# Designing a minibinder against a fluoroquinolone export ATP-binding protein

The target is the fluoroquinolone export ATP-binding protein from Eubacteriales.

Target sequence: MDSGLKNLKYLASIKQGIGADRIWECMELVGLDPNSRKPVGKYSLGMRQRLGIAQAIMENPEILILDEPMNGLDNHGVEDIRSLLLGLKKEGKTIIIASHSAEDIDILCDAVYEMDAGMIRLVR

Starting binder: MAKKKRKSLRIPIAANPDDPLAQELLKILQKVFRKFPEADREERSKKIFKAIQKFAAKHGLKAPRVEFDGGNPTFTLKKEGEPFSFEDYAKR

Modelled complex:
């Protein structure tokens, strides 16, 4: 029933200190149109993933943990999320990503651990 | 469909790999991924959520609820309460 902006405003009202301009900014950062009246119930999987990421970053967290964040995104979505995460990295945020995408890992990550057969090793 | 499943999962760290707090969190997450490497996203998300709640409580951080609707396992940790001393981690 409610739009993405309305849903984020509701969640922000529970967590004081998050203003409407921050919510708008976060929707733009993840590539969602803040002016859209489309109800969240009609969102594609990729749009729902973007909204969840917007929700996560609107609190300005110090640490983000993302489990396969690019799954279900089209090429534009992947580009938007890469740019967002690179920006957060430049701000000094700690970002931990579990991914099978070699391209995303090469672009985003400074240290890479590989888990194989229950063994963990640093590979970069 | 010649290959369906990789046996390896990469857990890269972006930004500040020398941070002792990030190192401790990484070890915790690696244990979850080691134990549940092929679990579906929902099951693994529940294990990550529990581990993050414990980590947050130990370090005085706030861990927001995981949104089960939408299936997007993004987890965050944020300082709250008394100011977090940057020097406590950088000097340690």
């Amino acid at each position: 029933m409610d739009s993405g902006l309305k849903n984020l405003k509701y969640l922000a009202s529970i967590k004081q200190g998050i203003g409407a301009d921050r919510i708008w900014e976060c929707m733009e950062l993840v590539g969602l149109d803040p002016n859209s009246r489309k109800p969240v119930g009609k969102y594609s999987l990729g749009m729902r993933q973007r909204l969840g990421i917007a929700q996560a970053i609107m609190e300005n967290p110090e640490i983000l943990i993302l489990d396969e964040p690019m799954n279900g995104l089209d090429n534009h979505g992947v580009e938007d999320i890469r740019s967002l995460l690179l920006g957060l990295k430049k701000e000094g945020k700690t970002i931990i990503i579990a991914s099978h995408s070699a391209e995303d890992i090469d672009i985003l990550c400074d240290a890479v651990y590989e888990m194989d057969a229950g063994m963990i090793r640093l590979v970069r | 469909m010649a290959k369906k499943k990789r046996k390896s999962l990469r857990i890269p760290i972006a930004a500040n790999p020398d941070d002792p707090l990030a190192q401790e969190l990484l070890k915790i997450l690696q244990k979850v991924f080691r134990k549940f490497p092929e679990a579906d996203r929902e099951e693994r998300s529940k294990k990550i959520f529990k581990a993050i709640q414990k980590f947050a409580a130990k370090h005085g951080l706030k861990a927001p609820r995981v949104e089960f609707d939408g299936g997007n396992p993004t987890f965050t940790l944020k300082k709250e309460g008394e100011p977090f001393s940057f020097e406590d981690y950088a000097k340690r």

All structures and outcomes here come from computation, and none from experiment.

## I13P+L29F

What does I13P+L29F do to the starting binder? It is predicted to diminish binding sharply, leaving no reliable pose. In the binder's first strand, I13 makes backbone hydrogen bonds with target D110 and A111, while L29 in its first helix rests on target I65 and I96. Proline lacks an amide hydrogen and may break the strand pairing, though phenylalanine could also crowd the helix. The starting design remains the incumbent, the best so far.

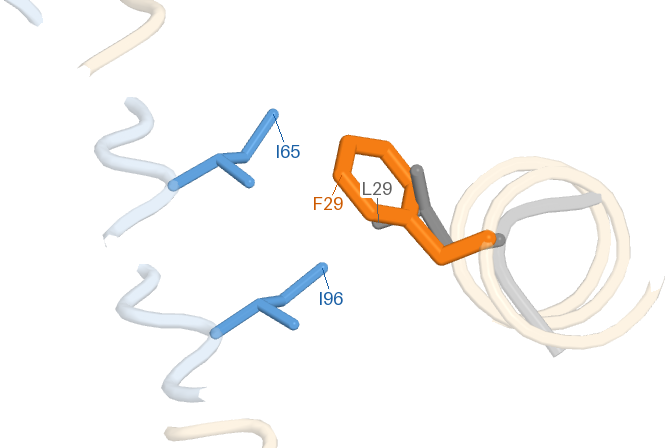
L29F near target I65 and I96, with the old side chain gray, the new one orange and target residues blue. Here and below, any dashes link polar atoms that lie close in one sampled model; only those that persist from model to model count as bonds in the text.

## R6G+D69N+L77E

How does R6G+D69N+L77E fare? Predicted binding is greatly diminished, and the mutant cannot be placed with confidence. Binder loop residues R6 and D69 have little or no target contact, but L77, in the second strand, pairs with the backbone of target E62 and I63. A negative charge beside the hydrophobic I63 side chain is a plausible culprit.

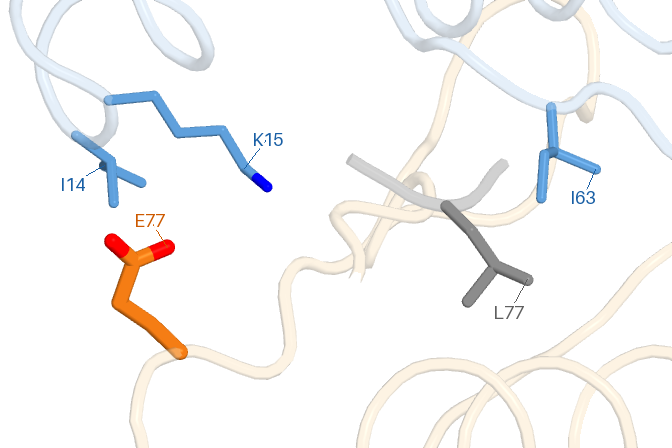
L77E laid onto the earlier design's pose, near target I14, K15 and I63.

## R34L+P73W

What about R34L+P73W? This mutant is predicted to diminish binding. On the first helix, L34 adds contacts with target M115 and I120. However, the binder's P73 loop loses its backbone hydrogen bond to target D67, which tryptophan only grazes. That loss may outweigh the added packing.

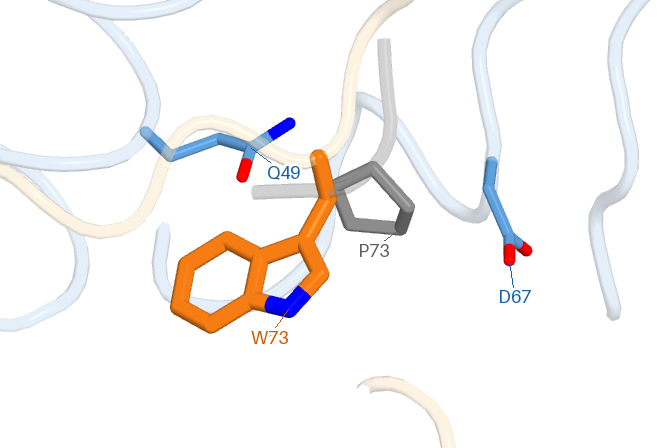
P73W beside target Q49 and D67.

## A14F+R34K+F75Y

Where does A14F+R34K+F75Y leave us? Predicted binding is about unchanged. Binder K34 still touches target G118, and Y75 still pairs with target I65. The first strand loses backbone bonds to target I95 and D110, perhaps offset by new loop contacts with target Q49, G52 and E68. The incumbent stays.

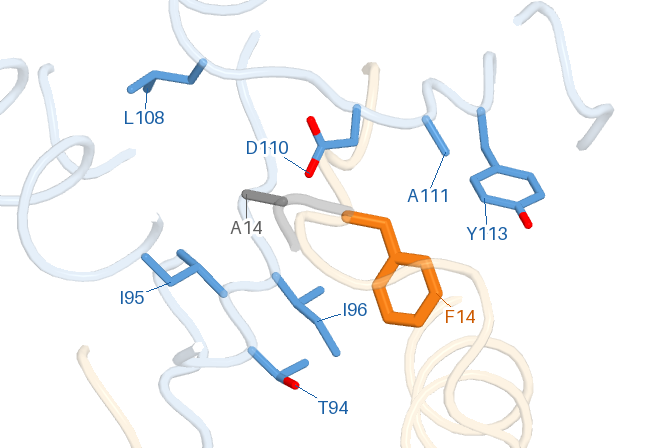
A14F near target I95, I96 and D110.

## I11M+R41N+P73A

Which way does I11M+R41N+P73A go? The swaps are predicted to diminish binding. In the first strand, M11 gains packing against target A98 and M115, while N41 in the second helix gives up only faint contacts. Binder A73 keeps the backbone bond to target D67 but loses proline's packing, suggesting that the ring itself is useful.

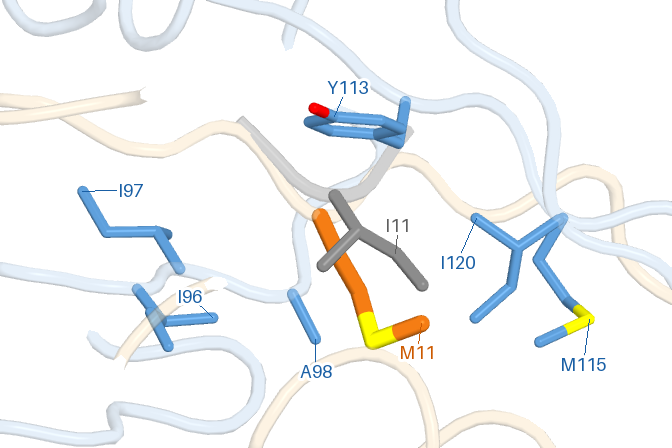
I11M near target A98, Y113 and M115.

## L9M+R44P+E67R

What would you expect from L9M+R44P+E67R? Modelled binding diminishes steeply, and no dependable pose emerges. In the incumbent, loop residue L9 lies against target A98, S99 and H100, while the binder's E67 has no steady partner. R44P removes a salt bridge to target D67 and puts proline in the second helix, either of which could be costly.

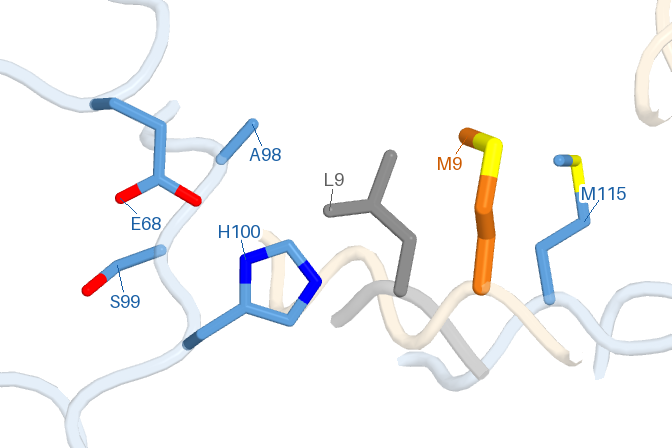
L9M beside target A98, S99, H100 and M115.

## R6N+P12A

Does R6N+P12A change anything? Predicted binding holds about level, so neither swap is kept. Binder N6 loses only a glancing contact with target H100. In the first strand, A12 retains the backbone bond to target I97 and still touches I105, C109 and V112, so this proline seems dispensable.

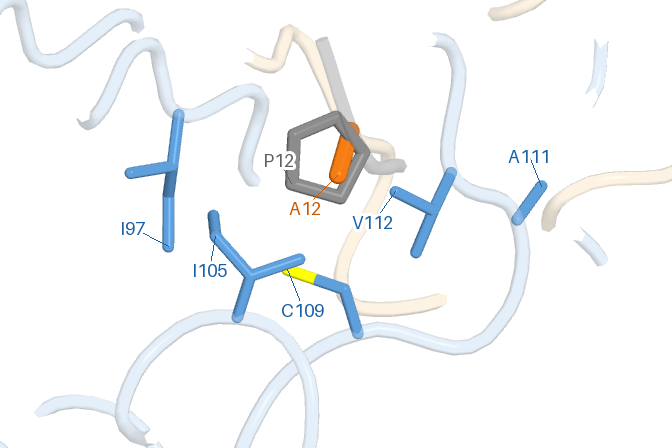
P12A among target I97, I105, C109 and V112.

## L25K+I52K+L77R

What happens with L25K+I52K+L77R? It is predicted to diminish binding severely, with no trustworthy pose. The original side chains, from both helices and the second strand, cover target I63, I65 and I96. Burying charges on this greasy patch would strip them of water with little compensation, which probably explains the result.

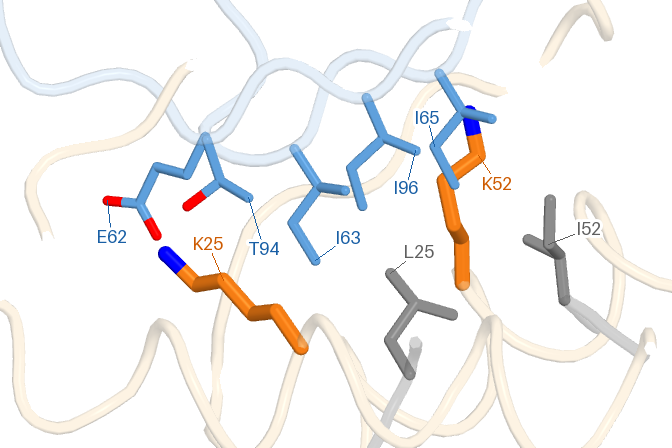
L25K+I52K near target I63, I65 and I96.

## A22I+Q30M+F84L

How does A22I+Q30M+F84L compare? It is predicted to boost binding and becomes the incumbent. On the first helix, I22 settles against target T94, which alanine hardly reaches. Binder M30 extends glutamine's contact with target I120 to Y113, E114 and M115, while loop residue L84 merely brushes target G17. Fuller hydrophobic coverage by the helix is a likely reason, though no swap is tested alone.

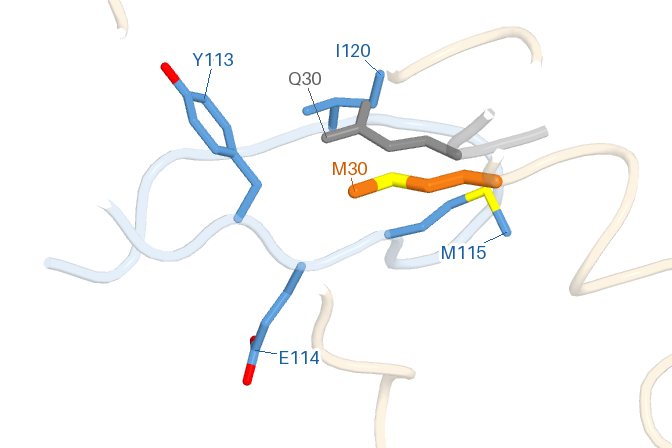
Q30M beside target Y113, E114, M115 and I120.

## R10M+A15V

And R10M+A15V, in the loops flanking the first strand? Predicted binding scarcely moves, and the incumbent stands. Binder M10 trades a salt bridge with target E114 for a backbone bond to S99 and packing against I105 and V112. Binder V15 leans on target T94, but contacts lost elsewhere may cancel these gains.

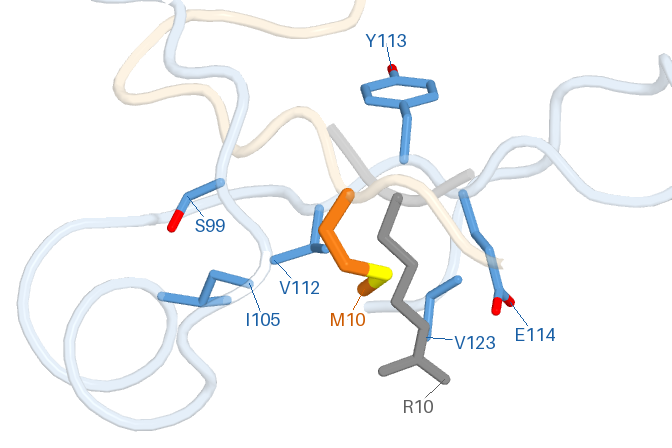
R10M near target S99, I105, V112 and E114.

## K5D+P12G+L77V

What comes of K5D+P12G+L77V? A boost in binding is predicted, making this mutant the incumbent. Binder G12 sheds proline's packing but keeps the backbone bond to target I97, V77 preserves leucine's contacts, and position 5 stays unengaged. These contacts do not readily explain the gain, although binder L9 now rests on target A98 and S99, perhaps because the neighboring strand can adjust.

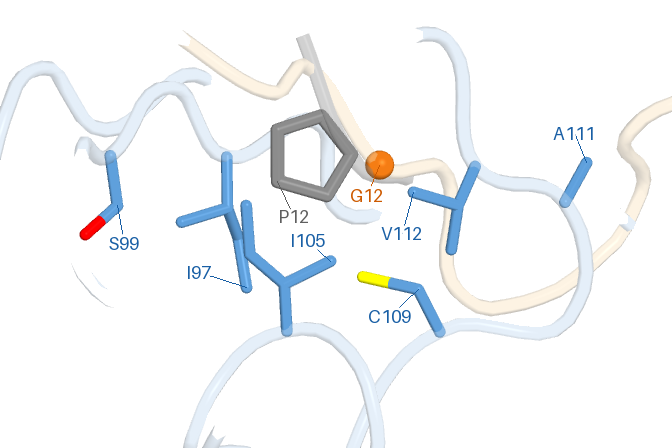
P12G near target I97, I105, C109 and V112.

## R10P+R34N

What if the binder takes R10P+R34N? The pair is predicted to boost binding and is carried forward. Binder P10 gives up salt bridges to target D106 and E114, keeps the backbone bond to S99, and lies against H100 and E114. Binder N34 retains only the contact with target M115. Proline may preorganize the loop, but the contacts alone leave the cause open.

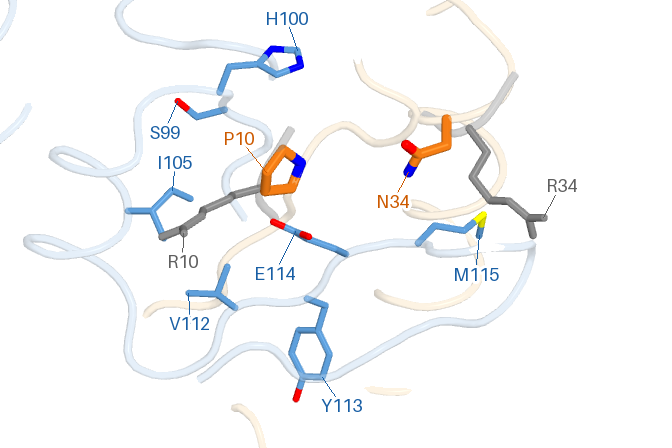
R10P+R34N with target S99, H100, E114 and M115.

## P17A+E38D+E67P

Do the loop swaps P17A+E38D+E67P matter? They leave predicted binding much the same and are not kept. Binder A17 loosens contact with target D110 and A111, and P67 loses touch with target L11 and Q55. Shortening binder E38 removes a close approach to the like-charged target E68, which may compensate.

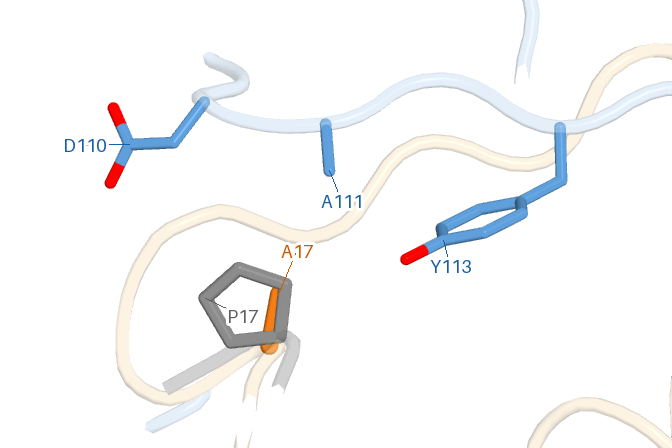
P17A near target D110, A111 and Y113.

## K4W+I11H+M30R

How would you judge K4W+I11H+M30R? Binding is predicted to diminish. Although binder W4 reaches target H100, H11 loses the first strand's backbone bond to target Y113 and its packing against A98. Binder R30 keeps only target Y113 from methionine's broad footprint. Polar side chains seem poorly suited to these largely hydrophobic sites.

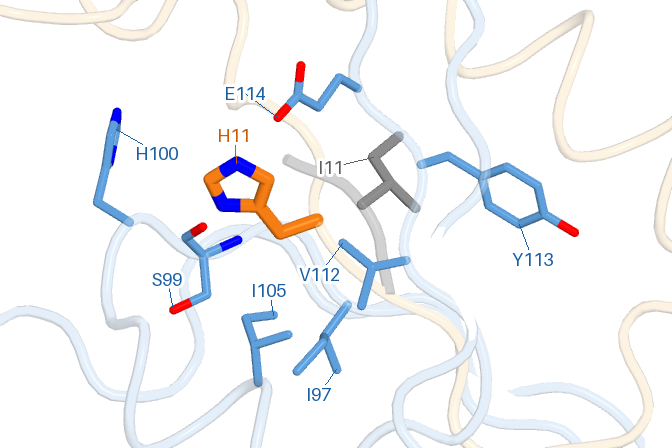
I11H near target I97, S99, V112 and Y113.

## L26F+L29F+P73K

What follows from L26F+L29F+P73K? The mutant is predicted to diminish binding greatly, and its pose shifts. Binder F26 still meets target Y113, and F29 adds target A98, yet their bulk may displace the first helix. Binder K73 keeps the backbone bond to target D67 but, like alanine earlier, loses the packing.

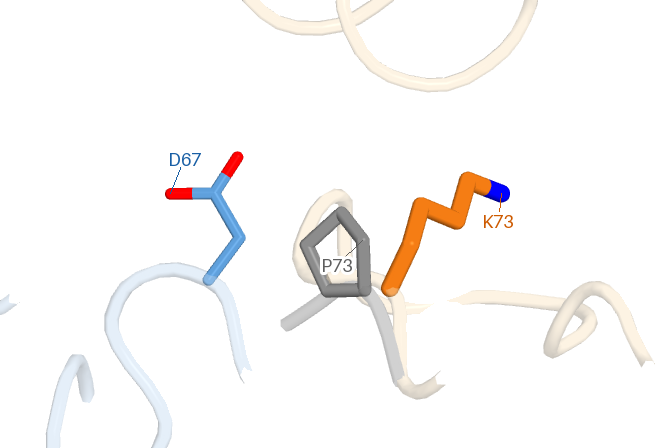
P73K beside target D67.

## I11Y+I22Q+G70D

Where does I11Y+I22Q+G70D land? Predicted binding is strongly diminished. Binder Q22 gains a hydrogen bond to target T94, and loop residue D70 a salt bridge to target R48. However, Q22 loses target I63, and Y11 loses target A98 and the backbone bond to Y113. The new polar contacts apparently cannot replace the lost pairing and packing.

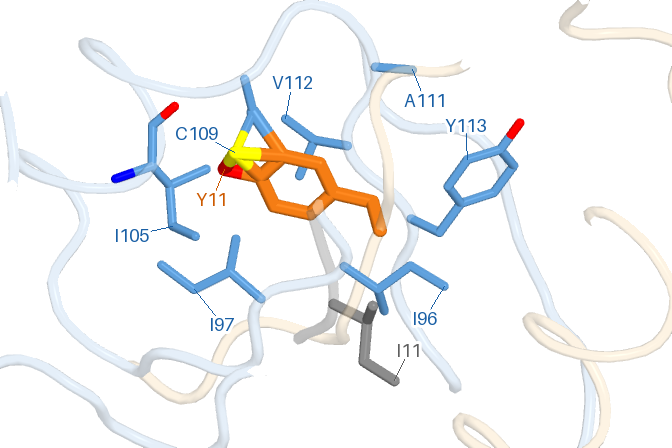
I11Y near target I97, V112 and Y113.

## R6S+I11Y+G12Y

What does R6S+I11Y+G12Y bring? It is predicted to diminish binding sharply, with a shifted pose. Binder position 6 remains unengaged, while Y11 and Y12 lose their backbone bonds to target Y113 and I97, respectively. Adjacent bulky rings probably push the first strand away from its partners.

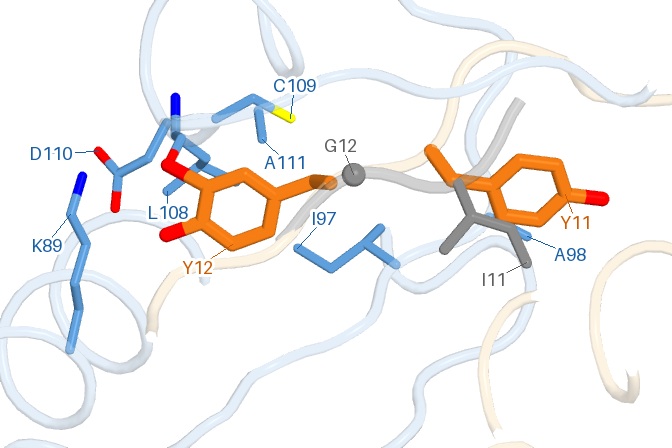
I11Y+G12Y near target I97, A98 and A111.

## What the target wants from a binder

The best design overall carries K5D+R10P+P12G+A22I+Q30M+R34N+L77V+F84L, which together are predicted to boost binding greatly over the start.

Final binder: MAKKDRKSLPIGIAANPDDPLIQELLKILMKVFNKFPEADREERSKKIFKAIQKFAAKHGLKAPRVEFDGGNPTFTVKKEGEPLSFEDYAKR

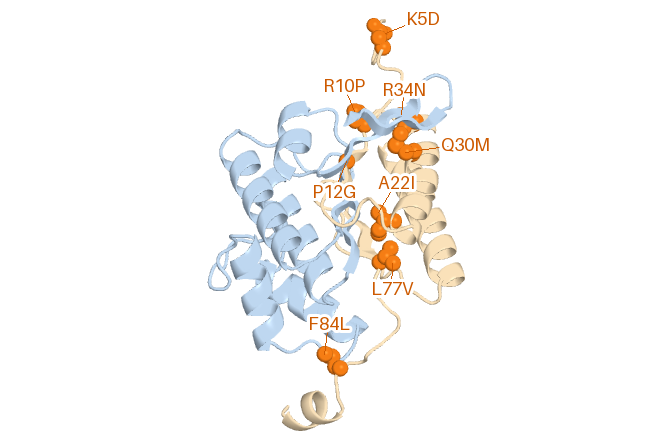
The final complex, with the target pale blue, the binder pale orange and side chains that differ from the start as orange spheres.

Because every mutant combines swaps, preferences at single positions are inferences. Above all, the predictions favor intact backbone pairing. Binder residues 11 to 14 bond with target I95, I97, D110, A111 and Y113, while binder residues 73, 75 and 77 bond with target D67, I65, I63 and E62. The favored binder residues are isoleucine at 11 and 13, something small at 12, proline at 73, and valine or leucine at 77. Proline also suits loop position 10.

The predictions likewise favor hydrophobic cover. Binder I22, L25, L29, F33 and I52 shield the patch around target I63, I65 and I96, and binder M30 spans target Y113, M115 and I120. Nearby, binder R44 keeps its salt bridge to target D67.

They disfavor charge at binder positions 25, 30, 52 and 77, proline at 13 or 44, and aromatic bulk at 11, 12 and 29. Against this target, extra contacts seem worth having only when the strand pairing and hydrophobic cover survive.